# Reading the interface of a minibinder for a DUF4276 protein

The surface covered by this 70-residue minibinder comprised an exposed β-strand and the neighbouring helices of a DUF4276 family protein from Pseudomonadota. The binder's first strand paired with the target's strand, while its helix lay against a largely hydrophobic patch nearby. All structures and binding effects described here were computed, not measured.

Target sequence: MTVERLVNFMRHQYYEADRLTTFVDFYGFQDANGRSASVLENEILQGLVQQGLQAHRIMPYLQMYEFEALLFSDVDKFEYVLDGWNVRVKEQLLTISQQFLTPEAINNHPSTAPSKRILNVFPAGTYSKTIHGPIIAEEIGIDTLRQRCPGFNGWIERLEQWKAMSQP

Starting binder: RRFRFVLIRIRLRRRRGRVTVKIVVEAVSEGSSSSRDSVELPFDPSSRASRRRFLRILLRYVFRFYFAAR

Backbone model:
């Protein structure tokens, strides 16, 4: 993904919505070149504003570093994997989580991505991100995700304060 | 394919004096849409309960589409 590609996608959808937002992994950007998530978000926004679109209707959001980082907000909820969940898996997930100040800091290299860390902890064939990821995230719940994940909380705060949700 | 994202469109609709919010969630890969779904629900922007229900449903769709986008 690049800033230009995301701008083009959002531009084509802008007129179909009162408000337009994204959920994009930071690791999805191959041309970040040392830019932060907030810098990339602002560049995407400015690319759309330069097309004549209104900034208050647009909220590009990048999740550090990928969505599966959020699942470390409450490792007990990995119990919903069922097969493969045990005290050793719980201890390994806690050990990973405890090495970082927040879940959103867990991953700073592709070989140590949150998704790979989770796969390496569970027995082969037991954890599936497509089956279990959504379940675990929902069981953790929005309040815990917001408390543990500053970037995610910032996105939700902007959604709550976004004037479109209080005005048509 | 490592990079995917979710595009979310939000629109308020008024029909017969009722207000609803429509959420369209679209999984996007390699510059093209791969799947899309939508949900429409009653919405009162002045009600905290209504806003919380909106966020819960929005995140359920985002989480499902983010992981299962094909």
């Amino acid at each position: 993904m690049t800033v230009e590609r995301l701008v083009n996608f959002m531009r084509h959808q802008y007129y179909e919505a009162d408000r337009l937002t994204t959920f994009v992994d930071f690791y999805g950007f191959q041309d970040a070149n040392g830019r932060s998530a907030s810098v990339l978000e602002n560049e995407i926004l400015q690319g759309l504003v330069q097309q004549g679109l209104q900034a208050h209707r647009i909220m590009p959001y990048l999740q550090m570093y990928e969505f599966e980082a959020l699942l470390f907000s409450d490792v007990d909820k990995f119990e919903y994997v069922l097969d493969g969940w045990n005290v050793r898996v719980k201890e390994q997930l806690l050990t990973i989580s405890q090495q970082f100040l927040t879940p959103e800091a867990i991953n700073n290299h592709p070989s140590t991505a949150p998704s790979k860390r989770i796969l390496n902890v569970f027995p082969a064939g037991t954890y599936s991100k497509t089956i279990h990821g959504p379940i675990i995230a929902e069981e953790i719940g929005i309040d815990t995700l917001r408390q543990r994940c500053p970037g995610f909380n910032g996105w939700i705060e902007r959604l709550e304060q976004w004037k479109a949700m209080s005005q048509p | 394919r490592r990079f995917r994202f979710v595009l979310i469109r939000i629109r308020l609709r008024r029909r017969r004096g009722r207000v609803t919010v429509k959420i369209v969630v679209e999984a996007v890969s390699e510059g093209s849409s791969s799947s899309r779904d939508s949900v429409e629900l009653p919405f009162d922007p002045s009600s905290r309960a209504s806003r919380r229900r909106f966020l819960r449903i929005l995140l359920r769709y985002v989480f499902r589409f983010y992981f299962a986008a094909r």

Substitutions always refer to the binder, and each design was built on the best design so far and compared with it.

## The strand and its flanking loops

Our model estimated that Phe5Met, Leu7Lys and Leu55Met together diminished binding. Met5 traded the target's Met1 for Thr22, Lys7 lost target Leu20, and Met55 lost target Glu160. Thinner packing may have been responsible, and the starting binder was kept.

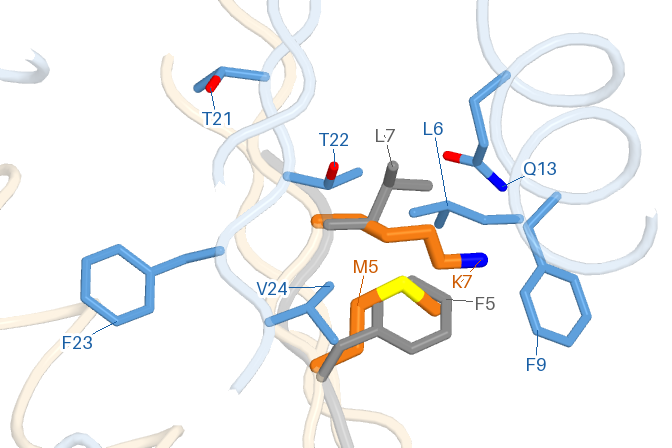
Phe5Met and Leu7Lys near target Leu6, Phe9 and Gln13, with old side chains gray, new ones orange and target residues blue. In every panel, a dashed line is a polar contact in that particular model; the text follows the consensus of the predictions, so the two can differ.

Relative to the start, a design with Arg2His, Arg9Asn and Arg11Leu was predicted to bind worse. Position 2 had no stable contact either way. Arg9 had hydrogen-bonded to target Gln13, and Arg11 to the backbone of target Tyr15 and Glu16. The shorter replacements lost these bonds, a likely reason for the drop.

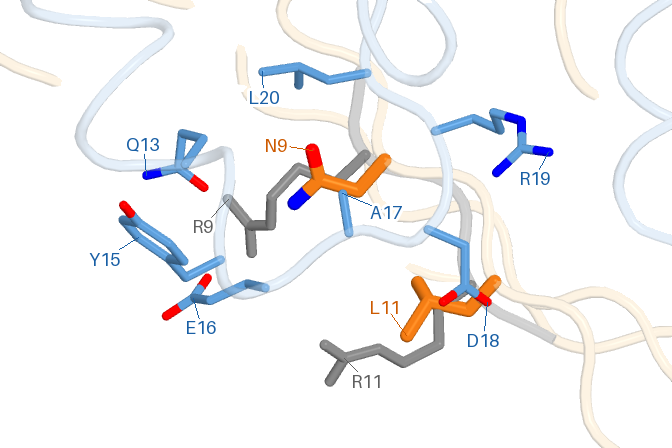
Arg9Asn and Arg11Leu near target Gln13, Tyr15 and Glu16.

For Phe3Leu with Arg52Gln, predicted affinity stayed flat, and neither was kept. Phe3's contacts with target Met1, Val24, Gly28 and Phe29 disappeared, as did Arg52's salt bridge to target Asp143. Both seemed dispensable, although a new salt bridge from binder Arg70 to target Asp25 may have compensated.

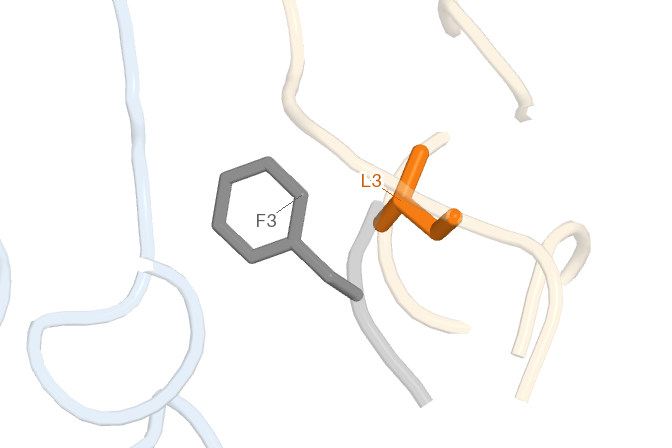
Phe3Leu, with the old binder overlaid on the new pose and no target residue near enough to draw.

## Strand pairing and the helix aromatics

The model estimated that Val6Gly, Leu7Gln, Phe63Met and Tyr66Arg sharply reduced binding. It could not place this binder reliably, so the new contacts were unknown. Val6 had paired with target Phe23, and glycine tends to destabilize strands. The lost rings had both rested against target Phe67, with Tyr66 also hydrogen-bonding to target Asp25.

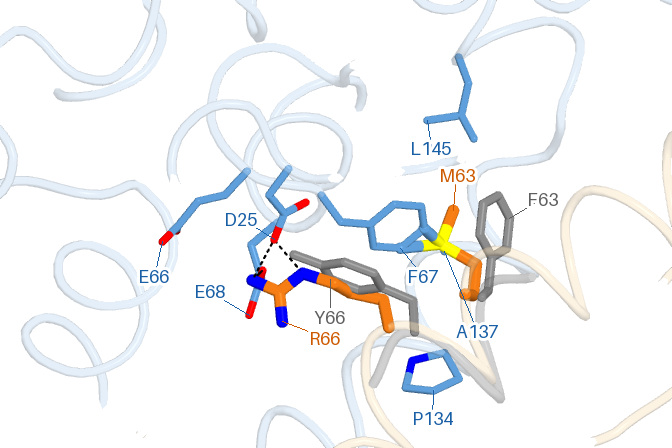
Phe63Met and Tyr66Arg near target Asp25, Phe67 and Pro134.

Against the starting binder, Arg9Leu with Ile10Thr was expected to bind far worse. Leu9 could not hydrogen-bond to target Gln13. Thr10 lost Ile10's backbone pairing with target Asp18 and Arg19, along with its contact with Trp162. A small polar side chain may have anchored this stretch poorly.

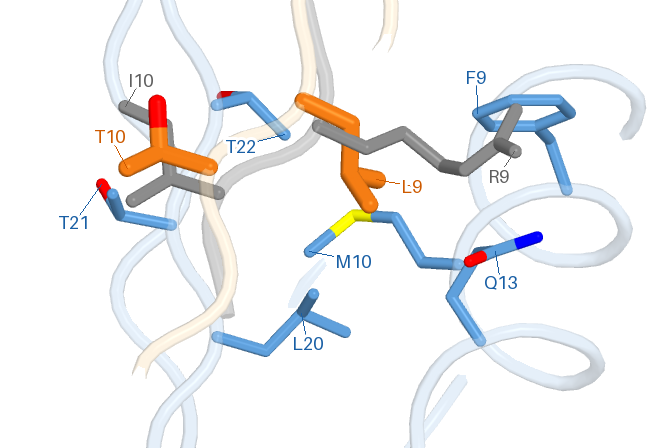
Arg9Leu and Ile10Thr near target Gln13 and Leu20, with the old binder overlaid on the new pose.

Leu12Pro, Pro45Ile and Phe63Ser brought a steep fall in predicted affinity. Proline has no amide hydrogen, and position 12 lost its backbone bond to target Asp18. Ser63 still touched target Phe67 and Pro134 but no longer Ala137, Leu145 or Phe152, while position 45 shifted from target Ser166 to Lys163. The lost bond and ring were both plausible causes.

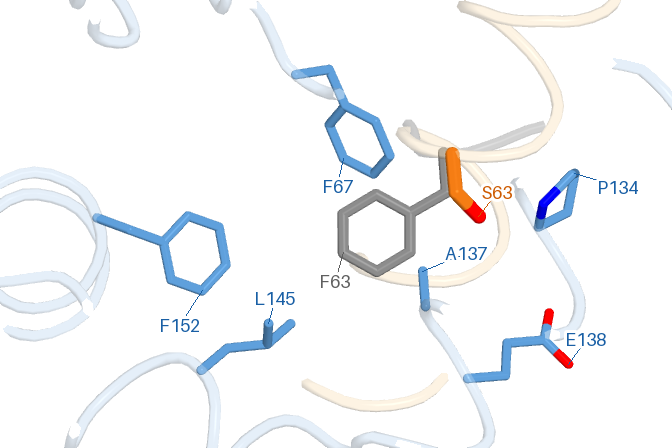
Phe63Ser near target Phe67, Pro134, Leu145 and Phe152.

The model estimated that Phe3Arg, Arg36Ser and Pro45Ala left binding essentially unchanged, so the start remained the reference. None of the new residues held a lasting contact. Phe3's packing again appeared expendable, as did Pro45's contact with target Ser166.

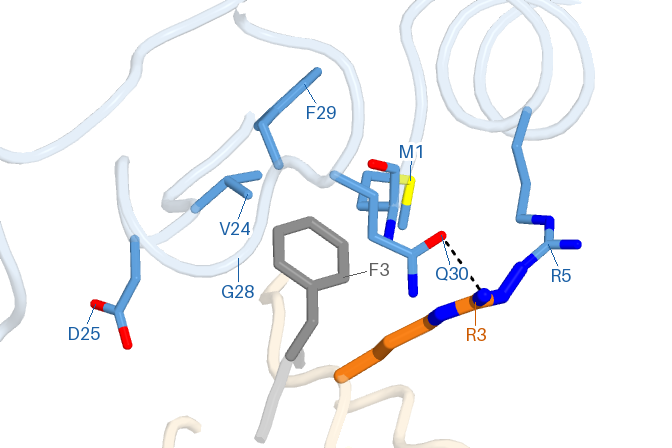
Phe3Arg near target Met1, Val24 and Phe29.

Relative to the start, Ile10Leu with Phe63Tyr was predicted to bind better, and this became the best design so far. Leu10 preserved the backbone pairing and the contact with target Trp162, and added packing against target Arg19. Tyr63 kept a ring against target Phe67, Pro134 and Ala137 but gave up Leu145 and Phe152. The contacts hinted at Leu10 as the source of the gain, though neither substitution was tested alone.

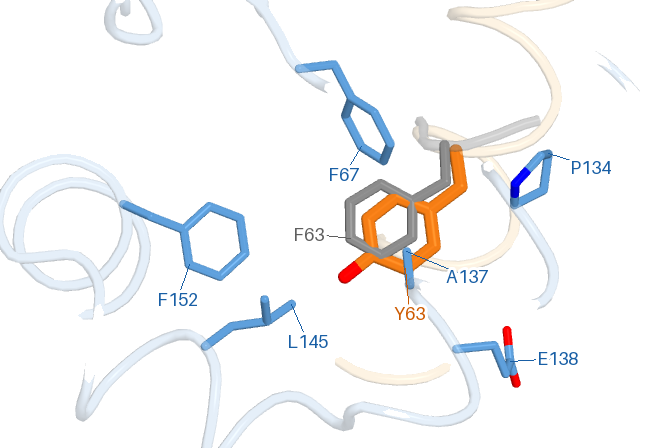
Phe63Tyr near target Phe67, Pro134 and Ala137.

## Side chains along the paired strand

Predicted affinity held level with Phe5Leu, Leu10Met, Phe54Tyr and Leu55Ile, which were not carried forward. Met10 stayed paired and additionally reached target Thr21 and Leu159. Leu5 swapped target Val24 for Thr22, Ile55 lost target Ile142, and Tyr54 only grazed the surface. These sites seemed to tolerate conservative exchanges.

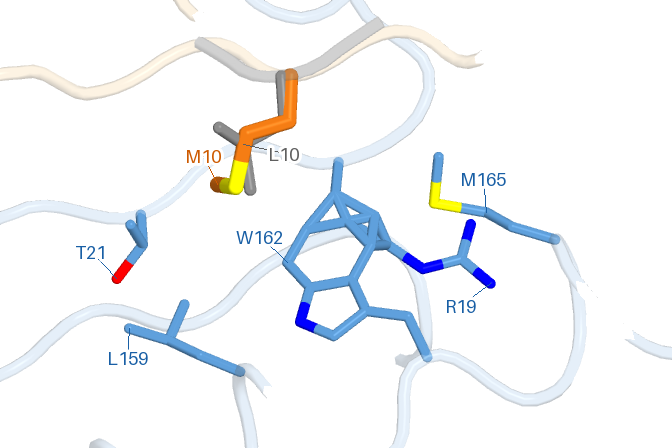
Leu10Met near target Arg19, Thr21, Leu159 and Trp162.

The model estimated that Phe3Asp, Leu7Asn, Leu12Phe and Arg36Gln boosted binding, and all were adopted. Asp3 formed a salt bridge with target Arg5 and a hydrogen bond to the backbone of Met1. Asn7 gave up target Leu20 but hydrogen-bonded to Gln13 and lay against Phe9 and Thr22. Phe12 retained the backbone bond to target Asp18, and Gln36 stayed clear of the interface. The new polar pairings offered a plausible explanation.

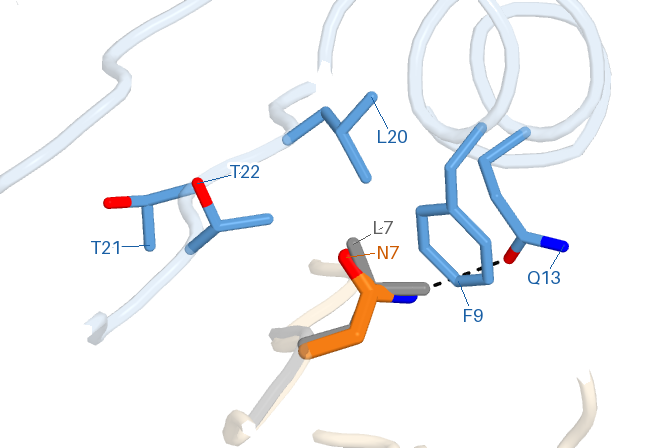
Leu7Asn near target Phe9, Gln13 and Thr22.

Compared with that design, Ile8Val with Arg14Leu was expected to bind about the same and was set aside. The shorter Val8 stayed paired with target Thr21 but lost Trp155, which binder Val62 now touched. Leu14 exchanged a glancing contact with target Gln167 for packing against Pro168.

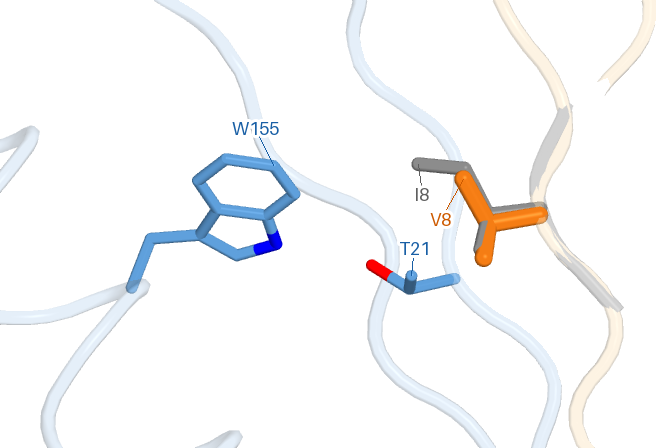
Ile8Val near target Thr21 and Trp155.

## The helix and chain ends

Arg4Pro, Ser34Ile and Arg70His raised predicted affinity, giving a new best design so far. Positions 4 and 34 made no lasting contact before or after. Arg70 had formed salt bridges with target Asp25 and Glu68 but sat near the like-charged Lys129. His70 hydrogen-bonded to Asp25 and, through backbone, to Lys129. Relief of repulsion may have helped, although effects on the binder's own fold could not be excluded.

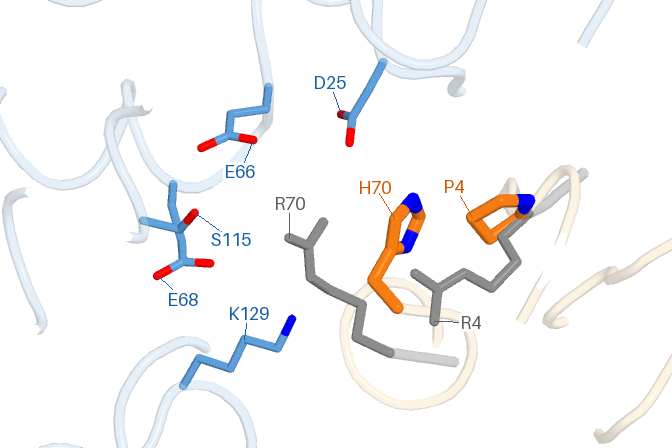
Arg70His and Arg4Pro, with target Asp25, Glu68 and Lys129.

The model estimated that Asp3Met, Arg51Met, Phe54His and Leu59Glu greatly weakened binding. Leu59 had nestled among target Ile142, Phe152, Trp155 and Ile156, whereas Glu59 touched only Ile142. A charge in this hydrophobic pocket was the likeliest cause. However, Met3 also lost the salt bridge to target Arg5, and positions 51 and 54 left target Lys163.

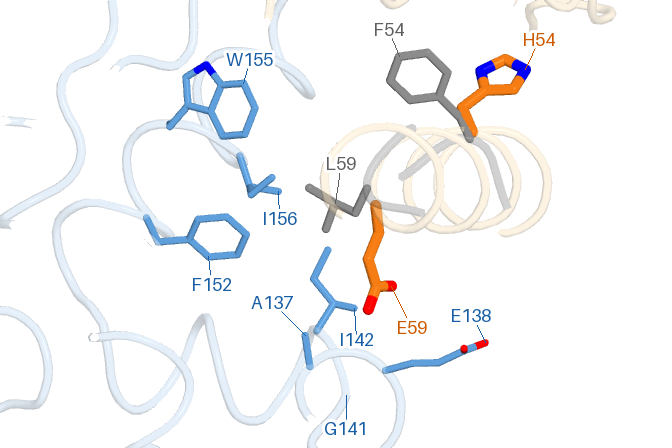
Leu59Glu and Phe54His, with target Ile142, Phe152, Trp155 and Ile156.

## The strand register and nearby loops

Relative to the best design so far, the combination of Val6Phe, Ile8Gln, Arg11Asn and Leu58Val was predicted to bind far worse. The binder adopted a different pose, in which Val58 touched target Trp155 but positions 6, 8 and 11 lost their hydrogen bonds to target Phe23, Thr21 and Glu16. Side chains of the wrong size or polarity may have prevented the strands from pairing.

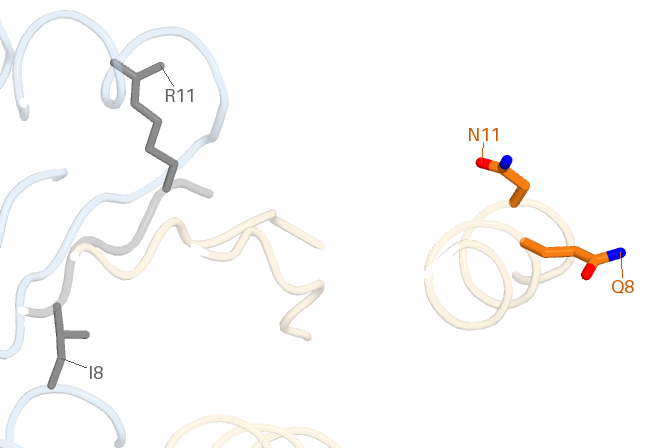
Ile8Gln and Arg11Asn, with the old binder overlaid on the new pose and no target residue near enough to draw.

With Phe43Tyr and Arg51Ile, predicted affinity hardly moved, and neither was retained. Both positions lost contact with target Lys163, and Ile51 merely brushed target Glu160. Removing a like-charge pairing may have offset the lost packing, or this rim may simply have mattered little.

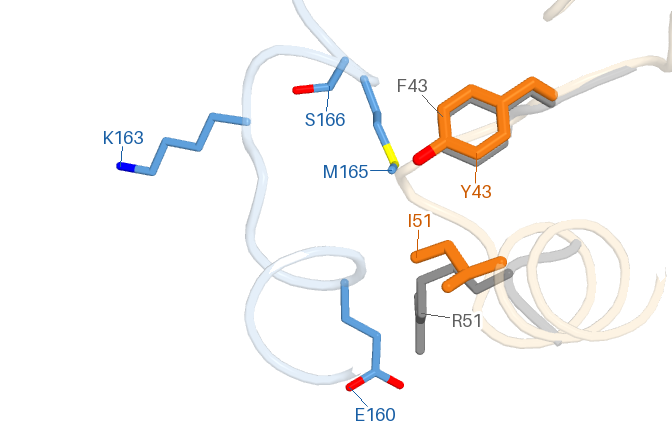
Phe43Tyr and Arg51Ile near target Glu160 and Lys163.

The model estimated that Pro4Arg, Asn7Thr, Phe12Pro and Glu26Asp cut binding substantially. The pose shifted, and proline at position 12 again removed the backbone bond to target Asp18. Thr7 kept a hydrogen bond to target Gln13 but lost Phe9 and Thr22, while binder Arg9 lost its own bond to Gln13. Positions 4 and 26 had little or no contact either way.

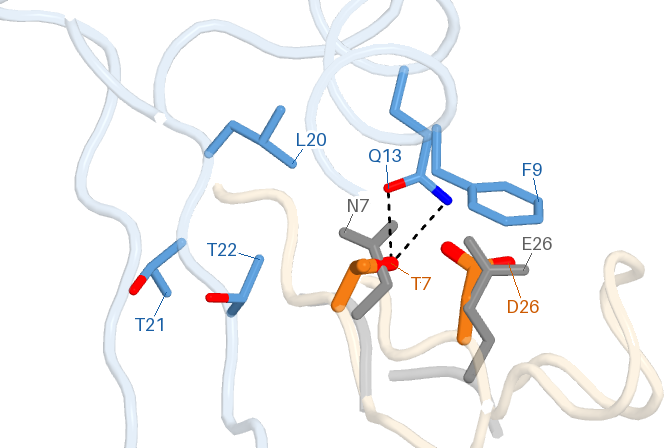
Asn7Thr and Glu26Asp near target Phe9, Gln13 and Thr22.

## What the target asked of a binder

The best design overall carried Phe3Asp, Arg4Pro, Leu7Asn, Ile10Leu, Leu12Phe, Ser34Ile, Arg36Gln, Phe63Tyr and Arg70His. It had a confidently modelled interface and was predicted to bind far better than the start.

Final binder: RRDPFVNIRLRFRRRRGRVTVKIVVEAVSEGSSISQDSVELPFDPSSRASRRRFLRILLRYVYRFYFAAH

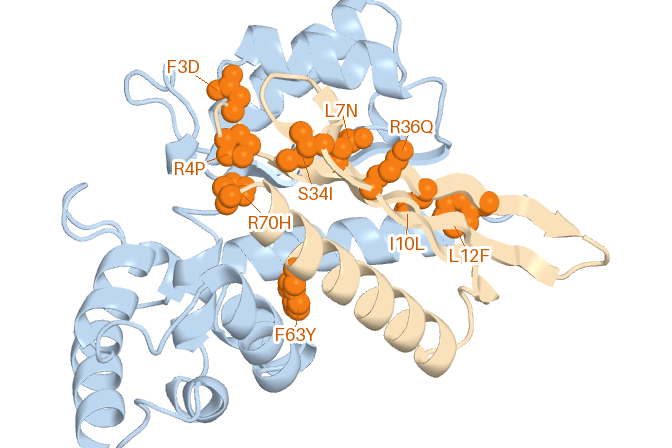
The final complex, with the target pale blue, the binder pale orange and side chains differing from the start as orange spheres.

The predictions favored unbroken backbone bonding from binder positions 6, 8, 10 and 12 to the target strand between Asp18 and Phe23. That went with valine at 6, isoleucine or valine at 8, and a sizeable hydrophobic residue such as leucine or methionine at 10. Around the strand, they favored polar partners: Asp3 for target Arg5, Asn7 and Arg9 for target Gln13, and Arg11 for the backbone of target Glu16.

On the binder's helix, they favored leucine at 59 in the pocket by target Phe152 and Trp155, and aromatic rings at 63 and 66 against target Phe67. Histidine at the binder's tip suited the mixed charges of target Asp25 and Lys129, while positions 43, 45, 51 and 52 appeared forgiving.

The choices to avoid, by these predictions, were glycine or phenylalanine at 6, polar residues at 8 or 10, proline at 12, a charge at 59, and loss of the arginines at 9 and 11 or the rings at 63 and 66. Because substitutions always came in groups, each of these preferences remained an inference.